# Substitutions in an antibody against a helicase from Bacilli

A glutamate sits on a helix of this helicase from Bacilli, beside exposed leucines and across from the lysines of neighbouring strands. The binder is an antibody Fv whose CDR-H3 loop hydrogen-bonds to that glutamate. All structures and binding changes here are computed, not measured.

Target, possibly a single domain: MGFLNGLLGNASETDVKELEKELSSIIGSNERIELAYKLVRDLIVFTDLRLIFVDKQGLTGKKVEYMSVPYKSISRFSIETAGHFDLDAELKIWISGAELPAISKQFKKDNSIYDVQKALASYVAKA

Starting antibody: VH: EVQLVESGGGLVQPGGSLRLSCAASGFRIEFRAIHWVRQAPGKGLEWVAYIDADSGDTYYADSVKGRFTISADTSKNTAYLQMNSLRAEDTAVYYCARELYIITGDGFAYWGQGTLVTVSS VL: DIQMTQSPSSLSASVGDRVTITCRASQSISNYLAWYQQKPGKAPKLLIYSASSLQSGVPSRFSGSRSGTDFTLTISSLQPEDFATYYCQQDYSLPYTFGQGTKVEIK

A model of the two together, with the target as the first chain:
């Protein structure tokens, strides 16, 4: 297995391989993880088929939600920043027919939101 | 291969300071919390502190709170434990450790070899 | 904080014996309990995570179980290399806490 299609996000190739093992019950046999981005408590995982949000929940962080969003179901997305101030940014993603965002995620001030938005644009455009 | 290597231990007088390092290889510390666990000579294990290097979240055992500071440098893939106002009861082998899984964490699957801190006059 | 009470503090057993070590949590921790083996001068080694899951590379003679807040590590047939100190640890909530340890001596 190579990294020939690999934009790895902020995850290393080794981290992606370990993540594939952890998600083996979720990821299909013909599905591959291509990018992964760590947020504060969450992961955003791009596969060749879908976007997966891994959300650690509860006070202990031991309860985990896996939300799958097929790229074809994404109708629009936005990023929001505070201009020139050093504030956190927010990514919102809508699915077809929904008035409210299906996903709303905060990002650190490290510009990772722009990398995620570019990746998202690429995958949604190809769907 | 996942590896953790502690360094920076030594002999220090009470009230002194010491900085420990935990150099990680084979994984990115942005994706894993790094923990410090210590063991006084002939005694059991005591959890000390943790850092999530990506979020900056930290947590400390009450026995070290206000005296120890955990930090990370993701460009060096290294975590640090700054120990101030050291006491005799801080004498221990200090280990850094990483959890098994990225998402669920679980037990500490990876440990360094430990570094000895001796606090004595 | 969650206290982990481990028993016995030490035991002596012969090669081939079935050995049982128990650990009790001061409150519910679900299945968030790990077992470690530590030999003198070495870092701890993870044996069991999530109360009953066997870590990769650990011999199948080791097993873990849970009944409410009581947790058990079992060594089905003690081997000479199992001479060590064993610790339980909750990873349910911070601060994580360890049991006091059980020293296993081979007769």
């Amino acid at each position: 297995m190579g990294f020939l299609n690999g934009l790895l996000g902020n995850a290393s190739e080794t981290d992606v391989k370990e993540l594939e093992k952890e998600l083996s019950s979720i990821i299909g046999s013909n599905e591959r993880i291509e990018l992964a981005y760590k947020l504060v408590r969450d992961l955003i995982v791009f596969t060749d088929l879908r976007l997966i949000f891994v959300d650690k929940q509860g006070l202990t962080g031991k309860k985990v939600e896996y939300m799958s969003v097929p790229y074809k179901s994404i109708s629009r997305f936005s990023i929001e920043t505070a201009g020139h101030f050093d504030l956190d940014a927010e990514l919102k993603i809508w699915i077809s027919g929904a008035e409210l965002p299906a996903i709303s995620k905060q990002f650190k001030k490290d510009n990772s939101i722009y990398d995620v938005q570019k990746a998202l644009a690429s995958y949604v455009a190809k769907a | 291969e996942v590896q953790l290597v502690e360094s920076g231990g030594g002999l220090v007088q009470p009230g002194g300071s010491l900085r420990l390092s935990c150099a990680a290889s084979g994984f990115r510390i942005e994706f894993r919390a790094i923990h410090w666990v210590r063991q006084a000579p002939g005694k059991g294990l005591e959890w000390v502190a943790y850092i999530d290097a990506d979020s900056g979240d930290t947590y400390y055992a009450d026995s070290v709170k206000g005296r120890f500071t955990i930090s990370a440098d993701t460009s060096k893939n290294t975590a640090y434990l700054q120990m101030n106002s050291l006491r005799a009861e801080d004498t221990a082998v200090y280990y850094c450790a990483r959890e098994l899984y990225i998402i669920t964490g679980d037990g500490f699957a990876y440990w360094g070899q430990g570094t000895l801190v001796t606090v004595s006059s | 904080d969650i206290q982990m009470t481990q028993s016995p503090s030490s035991l002596s057993a012969s090669v081939g014996d079935r050995v049982t070590i128990t650990c009790r949590a001061s409150q519910s921790i679900s299945n968030y309990l790990a077992w470690y083996q530590q030999k003198p001068g070495k870092a701890p080694k993870l044996l069991i995570y999530s109360a009953s899951s066997l870590q990769s590379g650990v011999p199948s003679r080791f097993s873990g179980s849970r009944s409410g807040t009581d947790f058990t590590l079992t060594i089905s047939s003690l081997q000479p290399e199992d001479f060590a100190t064993y610790y339980c640890q909750q990873d349910y909530s911070l601060p994580y806490t360890f049991g006091q340890g059980t020293k296993v001596e081979i007769k």

H: and L: mark the heavy and light chains, each numbered sequentially, and unprefixed residues belong to the target. Every mutant is made from and compared with the parent, the best design so far.

At the start, H:Ile103 lies against Leu19, Leu23, Leu43, Val54 and Val64, with backbone hydrogen bonds to that glutamate, Glu22, and to Lys56. H:Phe31 covers a patch running from Asn10 to Lys38.

## H:F31L + H:D54R

What do a leucine in CDR-H1 and an arginine in CDR-H2 do?

Prediction: The modelled interaction is about unchanged, and the parent stays. H:Leu31 keeps Ala11, Asp15 and Lys38 but trades the phenylalanine's other neighbours for Leu7 and Leu8. Where the aspartate hardly reached the target, H:Arg54 forms a salt bridge with Asp110. Gains and losses may cancel.

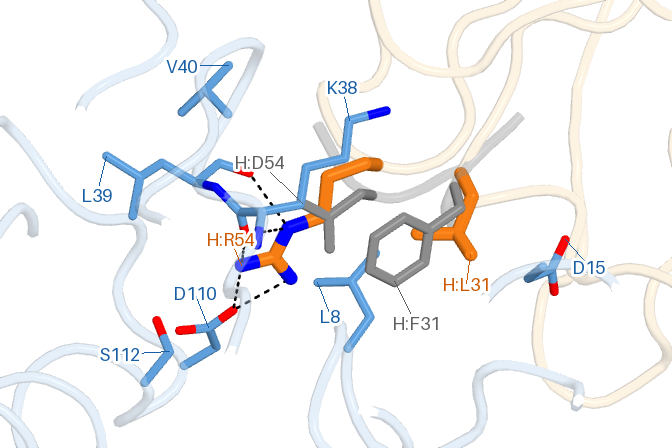
H:F31L + H:D54R near Asp15, Lys38 and Asp110, with old side chains gray, new ones orange and target residues blue. Dashes in these pictures mark polar contacts in a single prediction; a bond that most other predictions lack is treated as absent in the text.

## H:F31Y + H:I102A

What if H:Phe31 gains a hydroxyl while H:Ile102 shrinks?

Prediction: Predicted affinity is lower, so neither substitution is kept. The mutant cannot be placed reliably on the target. The hydroxyl may not fit the phenylalanine's patch, or alanine may miss the isoleucine's contact with Leu19, but both are guesses.

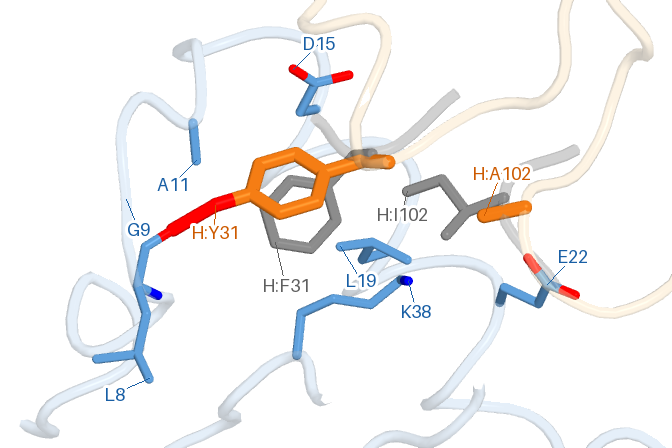
H:F31Y + H:I102A near Asp15, Leu19, Glu22 and Lys38.

## H:E30D + H:Y101F

Do a shorter acid and the loss of a hydroxyl matter?

Prediction: Predicted affinity holds about level, leaving the parent in place. H:Asp30 makes a backbone hydrogen bond to Lys38, which the glutamate only grazed. H:Phe101 rests on Glu22 as the tyrosine did, suggesting that the hydroxyl is dispensable.

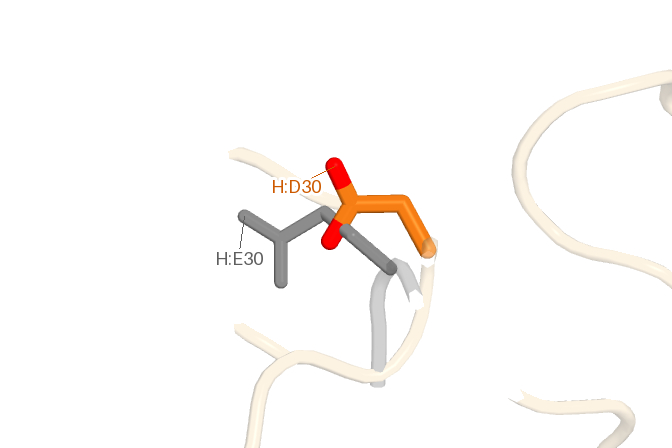
H:E30D, with no target residue close enough to draw.

## H:D54G + H:I102V

What comes of trimming side chains in CDR-H2 and CDR-H3?

Prediction: The modelled interaction gets stronger, and this mutant becomes the parent. H:Val102 keeps the backbone hydrogen bond to Glu22 and packs against Lys38 and Leu43 instead of Leu19. H:Gly54 only skims Asp110. A better seat for the valine could help, as could removing an acid near Asp110.

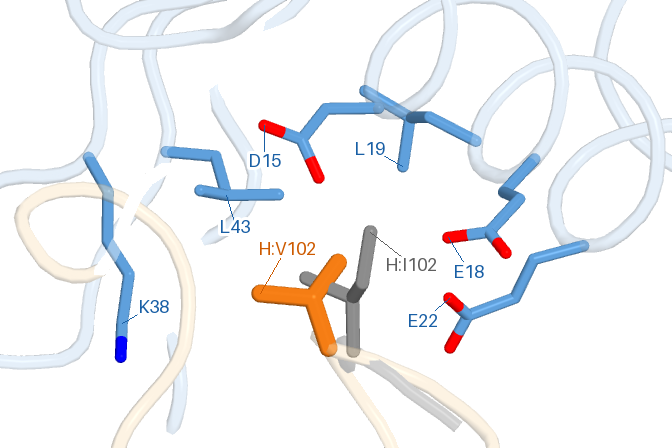
H:I102V among Leu19, Glu22, Lys38 and Leu43.

## H:D57E + H:Y110H

How do substitutions at the rim of the interface fare?

Prediction: Predicted affinity is higher, and both are carried forward. H:Glu57 has no lasting contact, where the aspartate brushed Val40, and H:His110 is as marginal to Glu18 as the tyrosine was. The contacts do not explain the gain.

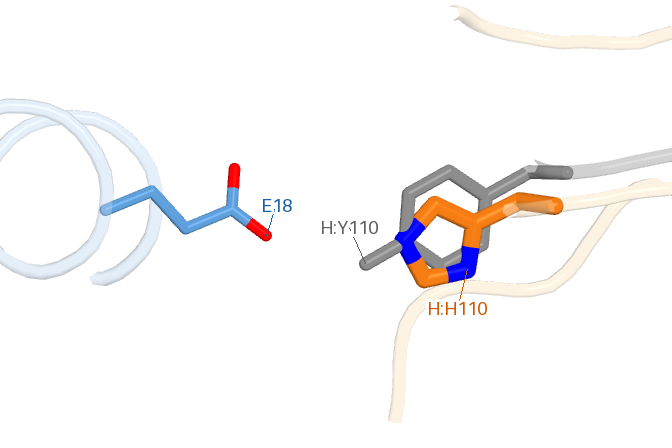
H:Y110H beside Glu18.

## H:V102E + L:S52D + L:Y92D

What happens when acids enter both chains?

Prediction: The modelled interaction weakens, and the parent stands. H:Glu102 adds salt bridges to Lys38 and Lys56, but H:Ile103 loses its backbone hydrogen bond to Lys56. L:Asp92 replaces the tyrosine's packing on Thr60 and Lys62 with a backbone bond to Thr60, while L:Asp52 remains off the target. The new ion pairs may not repay the lost packing and the cost of shedding water from a charge.

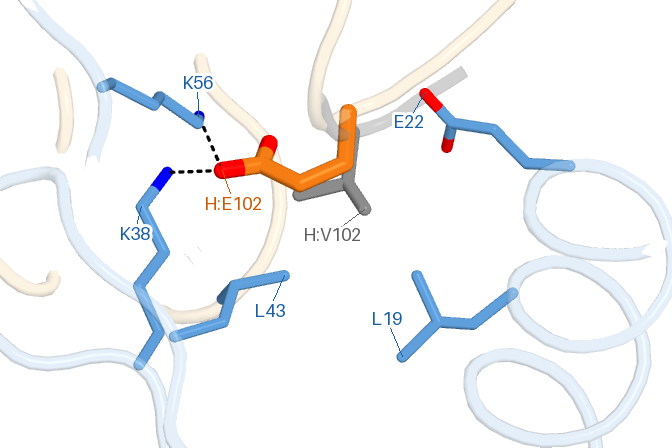
H:V102E with Glu22, Lys38, Leu43 and Lys56.

## H:D52S + H:R98K

What follows from altering salt-bridging residues in CDR-H2 and CDR-H3?

Prediction: Predicted affinity is much lower, and the mutant is dropped. H:Ser52 loses the aspartate's bridge to Lys38, whereas H:Lys98 still pairs with Glu18. Lysine lacks arginine's broad hydrogen-bonding group, so either change could be responsible.

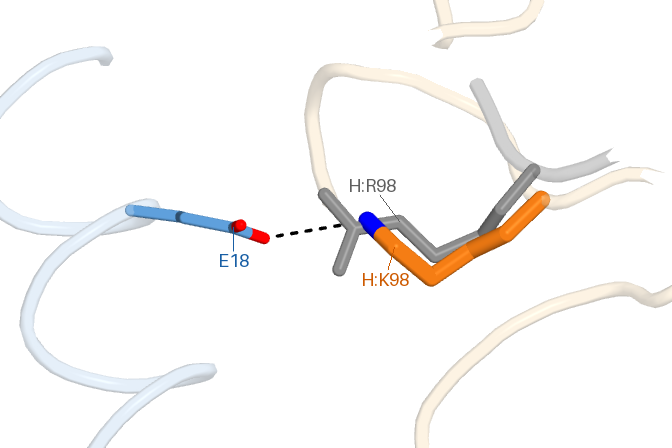
H:R98K beside Glu18.

## H:R98K + H:I103S

How does the same lysine fare with a serine in CDR-H3?

Prediction: The modelled interaction gets far weaker, so the parent is retained. H:Lys98 again bridges to Glu18. H:Ser103 keeps the backbone bonds and adds a side-chain bond to Glu22, but gives up all the isoleucine's packing on the leucines and valines. Uncovering that hydrophobic patch is probably costly, though the lysine may share the blame.

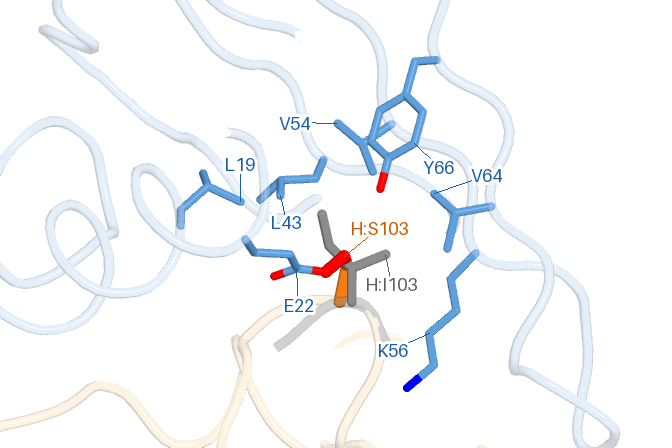
H:I103S facing Leu19, Glu22, Leu43, Val54 and Val64.

## H:R98W + H:T104G + L:Y92F

What if three side chains give up their polar character?

Prediction: Predicted affinity falls sharply, and nothing is carried forward. No dependable binding arrangement emerges. Tryptophan cannot reproduce the salt bridge of H:Arg98 to Glu18, and glycine lacks the hydroxyl that H:Thr104 offers Glu22. These seem likelier causes than the hydroxyl lost from L:Tyr92.

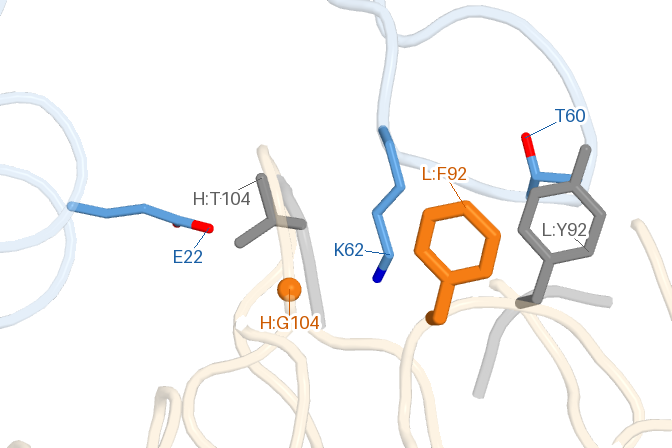
H:T104G + L:Y92F near Glu22, Thr60 and Lys62.

## H:R28Q + H:T104W + L:Y92S

What does more bulk in CDR-H3 do alongside smaller residues elsewhere?

Prediction: The modelled interaction is much weaker, and the parent stays. H:Trp104 reaches Lys62, Val64 and Tyr66 but forfeits the threonine's side-chain bond to Glu22. H:Gln28 loosens the arginine's hold on Leu7, Ser12 and Asp15, and L:Ser92 scarcely meets Thr60 or Lys62. Together these losses appear to outweigh the added surface.

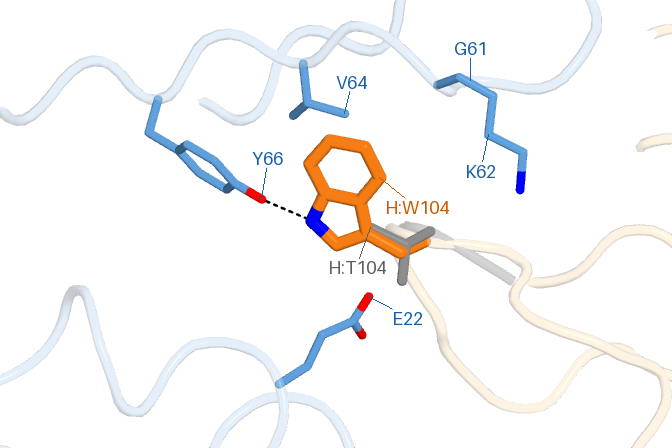
H:T104W among Glu22, Lys62, Val64 and Tyr66.

## H:G26S + H:D52S + H:S55G

How do serine and glycine substitutions in CDR-H1 and CDR-H2 play out?

Prediction: Predicted affinity rises, making this mutant the new parent. H:Ser52 gives up the Lys38 salt bridge, H:Gly55 loses contact with Val40 and Lys108, and H:Ser26 remains peripheral. Meanwhile H:Arg28 gains Ala11 and H:Glu30 engages Asn10, so CDR-H1 may be settling more closely. The Lys38 bridge looks expendable, which casts suspicion on H:R98K in the earlier pairing with H:D52S.

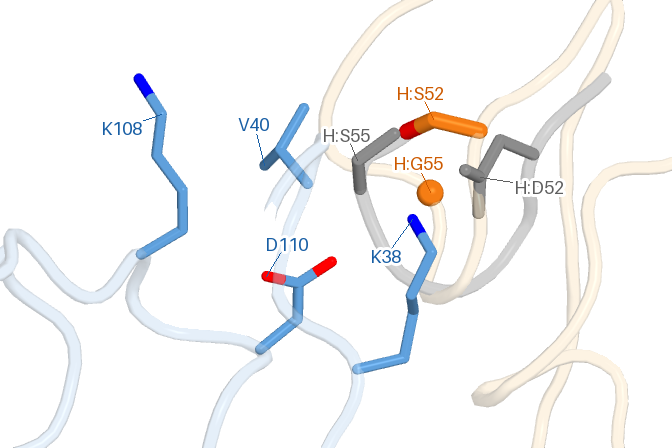
H:S55G + H:D52S near Lys38, Val40, Lys108 and Asp110.

## H:F31V + L:Y92Q

What is the effect of replacing an aromatic ring in each chain?

Prediction: The modelled interaction weakens greatly, and both substitutions are discarded. H:Val31 keeps Ala11 and Asp15 but no longer reaches Asn10, Ala36, Lys38 or Leu43. L:Gln92 exchanges the tyrosine's packing for a backbone bond to Thr60. Lost coverage at either place could account for the drop.

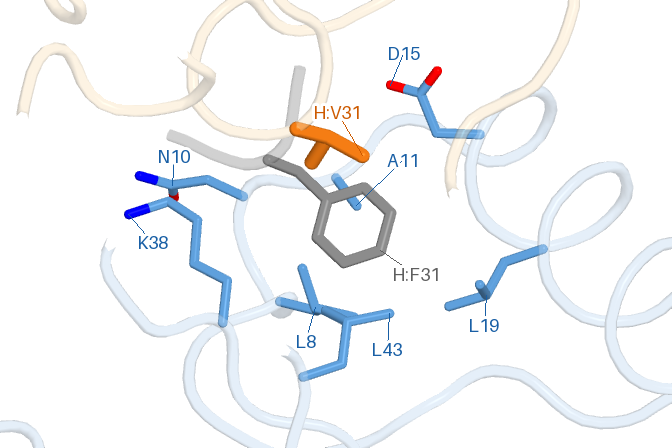
H:F31V with Asn10, Ala11, Asp15, Lys38 and Leu43.

## H:Y101I + L:D91W

What if CDR-H3 loses a ring and CDR-L3 gains one?

Prediction: Predicted affinity is lower, so the parent remains. H:Ile101 hardly meets Glu22, and H:Ile103 loses its packing on Glu22 and Leu43. L:Trp91 merely preserves the aspartate's backbone bond to Lys62. A flat ring at H:101 may help seat the loop, although the tryptophan could also disturb it.

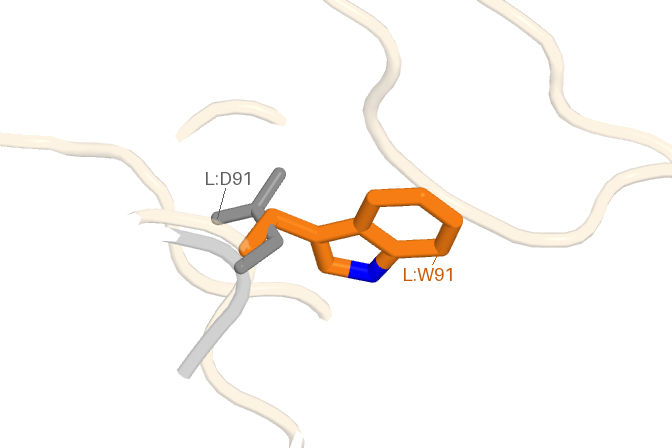
L:D91W, with no target residue near enough to show.

## H:E30S + H:F31I + H:I103L

How do a serine and two aliphatic replacements affect the heavy chain?

Prediction: The modelled interaction gets much weaker, and the mutant is set aside. H:Ser30 lets go of Asn10. H:Ile31, like valine, packs only on Ala11 and Asp15; leucine kept Lys38, so branching next to the backbone may fit poorly here. H:Leu103 loses Leu43 and Val64, suggesting that shape matters as well as hydrophobicity.

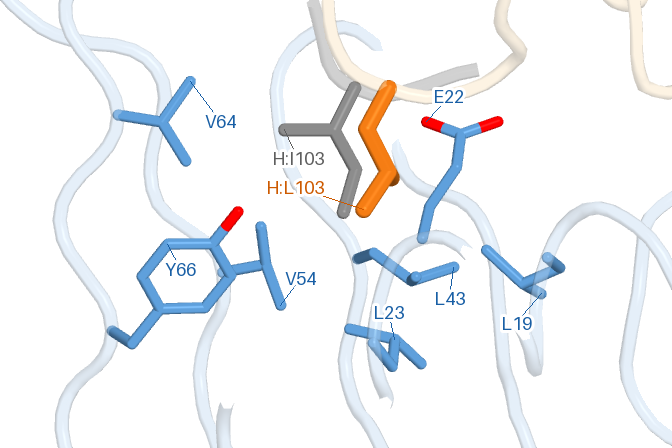
H:I103L among Leu19, Leu23, Leu43, Val54 and Val64.

## L:Y92H + L:S93D

What happens when only CDR-L3 changes?

Prediction: Predicted affinity goes down, and the parent is kept. L:His92 only brushes Thr60 and Lys62, where the tyrosine packed, and L:Asp93 touches Thr60 as lightly as the serine did. The smaller, more polar ring probably covers this loop less well.

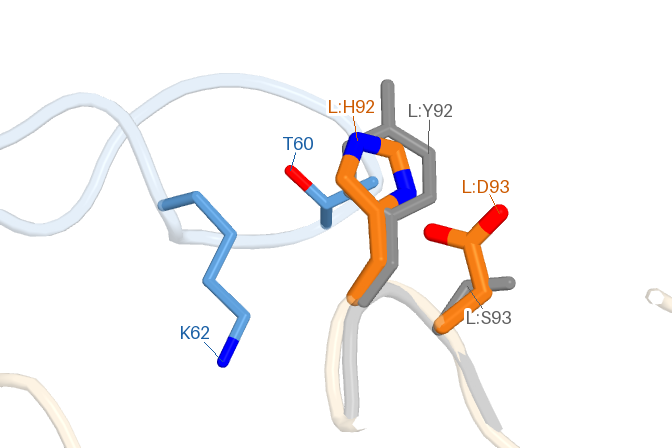
L:Y92H + L:S93D beside Thr60 and Lys62.

## H:Y101W + H:I103F

What do larger aromatic side chains do in CDR-H3?

Prediction: The modelled interaction is far weaker, and neither is adopted. H:Trp101 keeps Glu22 and adds Lys21. H:Phe103 retains the backbone bonds but leaves Leu19, Leu23 and Val64 for Lys38, Asp42 and Lys56. Its ring may be too large for the isoleucine's place.

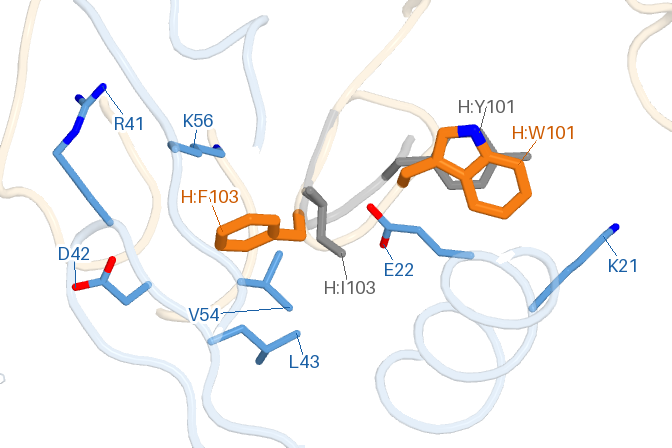
H:I103F + H:Y101W near Lys21, Glu22, Asp42, Leu43 and Lys56.

## What this target wants from a binder

The best design carries H:G26S + H:D52S + H:D54G + H:S55G + H:D57E + H:I102V + H:Y110H. Its predicted affinity is much higher than the starting antibody's, and its interface is modelled with confidence.

Final antibody: VH: EVQLVESGGGLVQPGGSLRLSCAASSFRIEFRAIHWVRQAPGKGLEWVAYISAGGGETYYADSVKGRFTISADTSKNTAYLQMNSLRAEDTAVYYCARELYVITGDGFAHWGQGTLVTVSS VL: DIQMTQSPSSLSASVGDRVTITCRASQSISNYLAWYQQKPGKAPKLLIYSASSLQSGVPSRFSGSRSGTDFTLTISSLQPEDFATYYCQQDYSLPYTFGQGTKVEIK

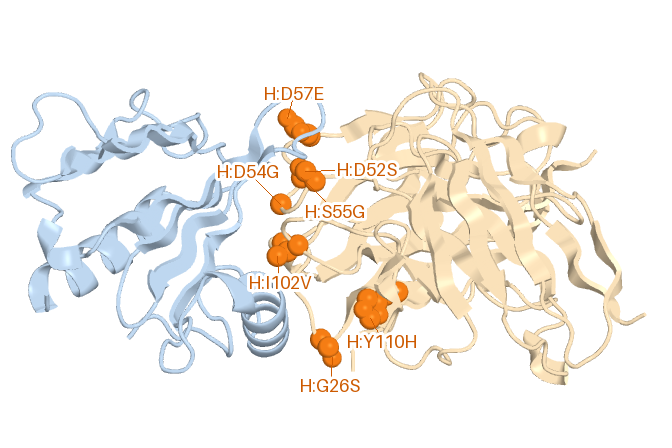
The whole final complex, with the target pale blue, the binder pale orange and side chains that differ from the start as orange spheres.

Because substitutions came in groups, the role of each position is inferred. The predictions favor a CDR-H3 that holds Glu22 through its backbone and the hydroxyl of H:Thr104, with isoleucine at H:103 filling the patch of leucines and valines. Around it, they favor valine at H:102, tyrosine or phenylalanine at H:101, and arginine at H:98 facing Glu18. Phenylalanine at H:31 and tyrosine at L:92 cover the flanks, while CDR-H2 accommodates small, neutral residues at H:52, H:54 and H:55.

The predictions argue against resizing or reshaping H:Ile103, replacing H:Arg98 even with lysine, putting valine or isoleucine at H:31, and giving up the packing of L:Tyr92. Extra salt bridges alone are no promise of higher predicted affinity at this site.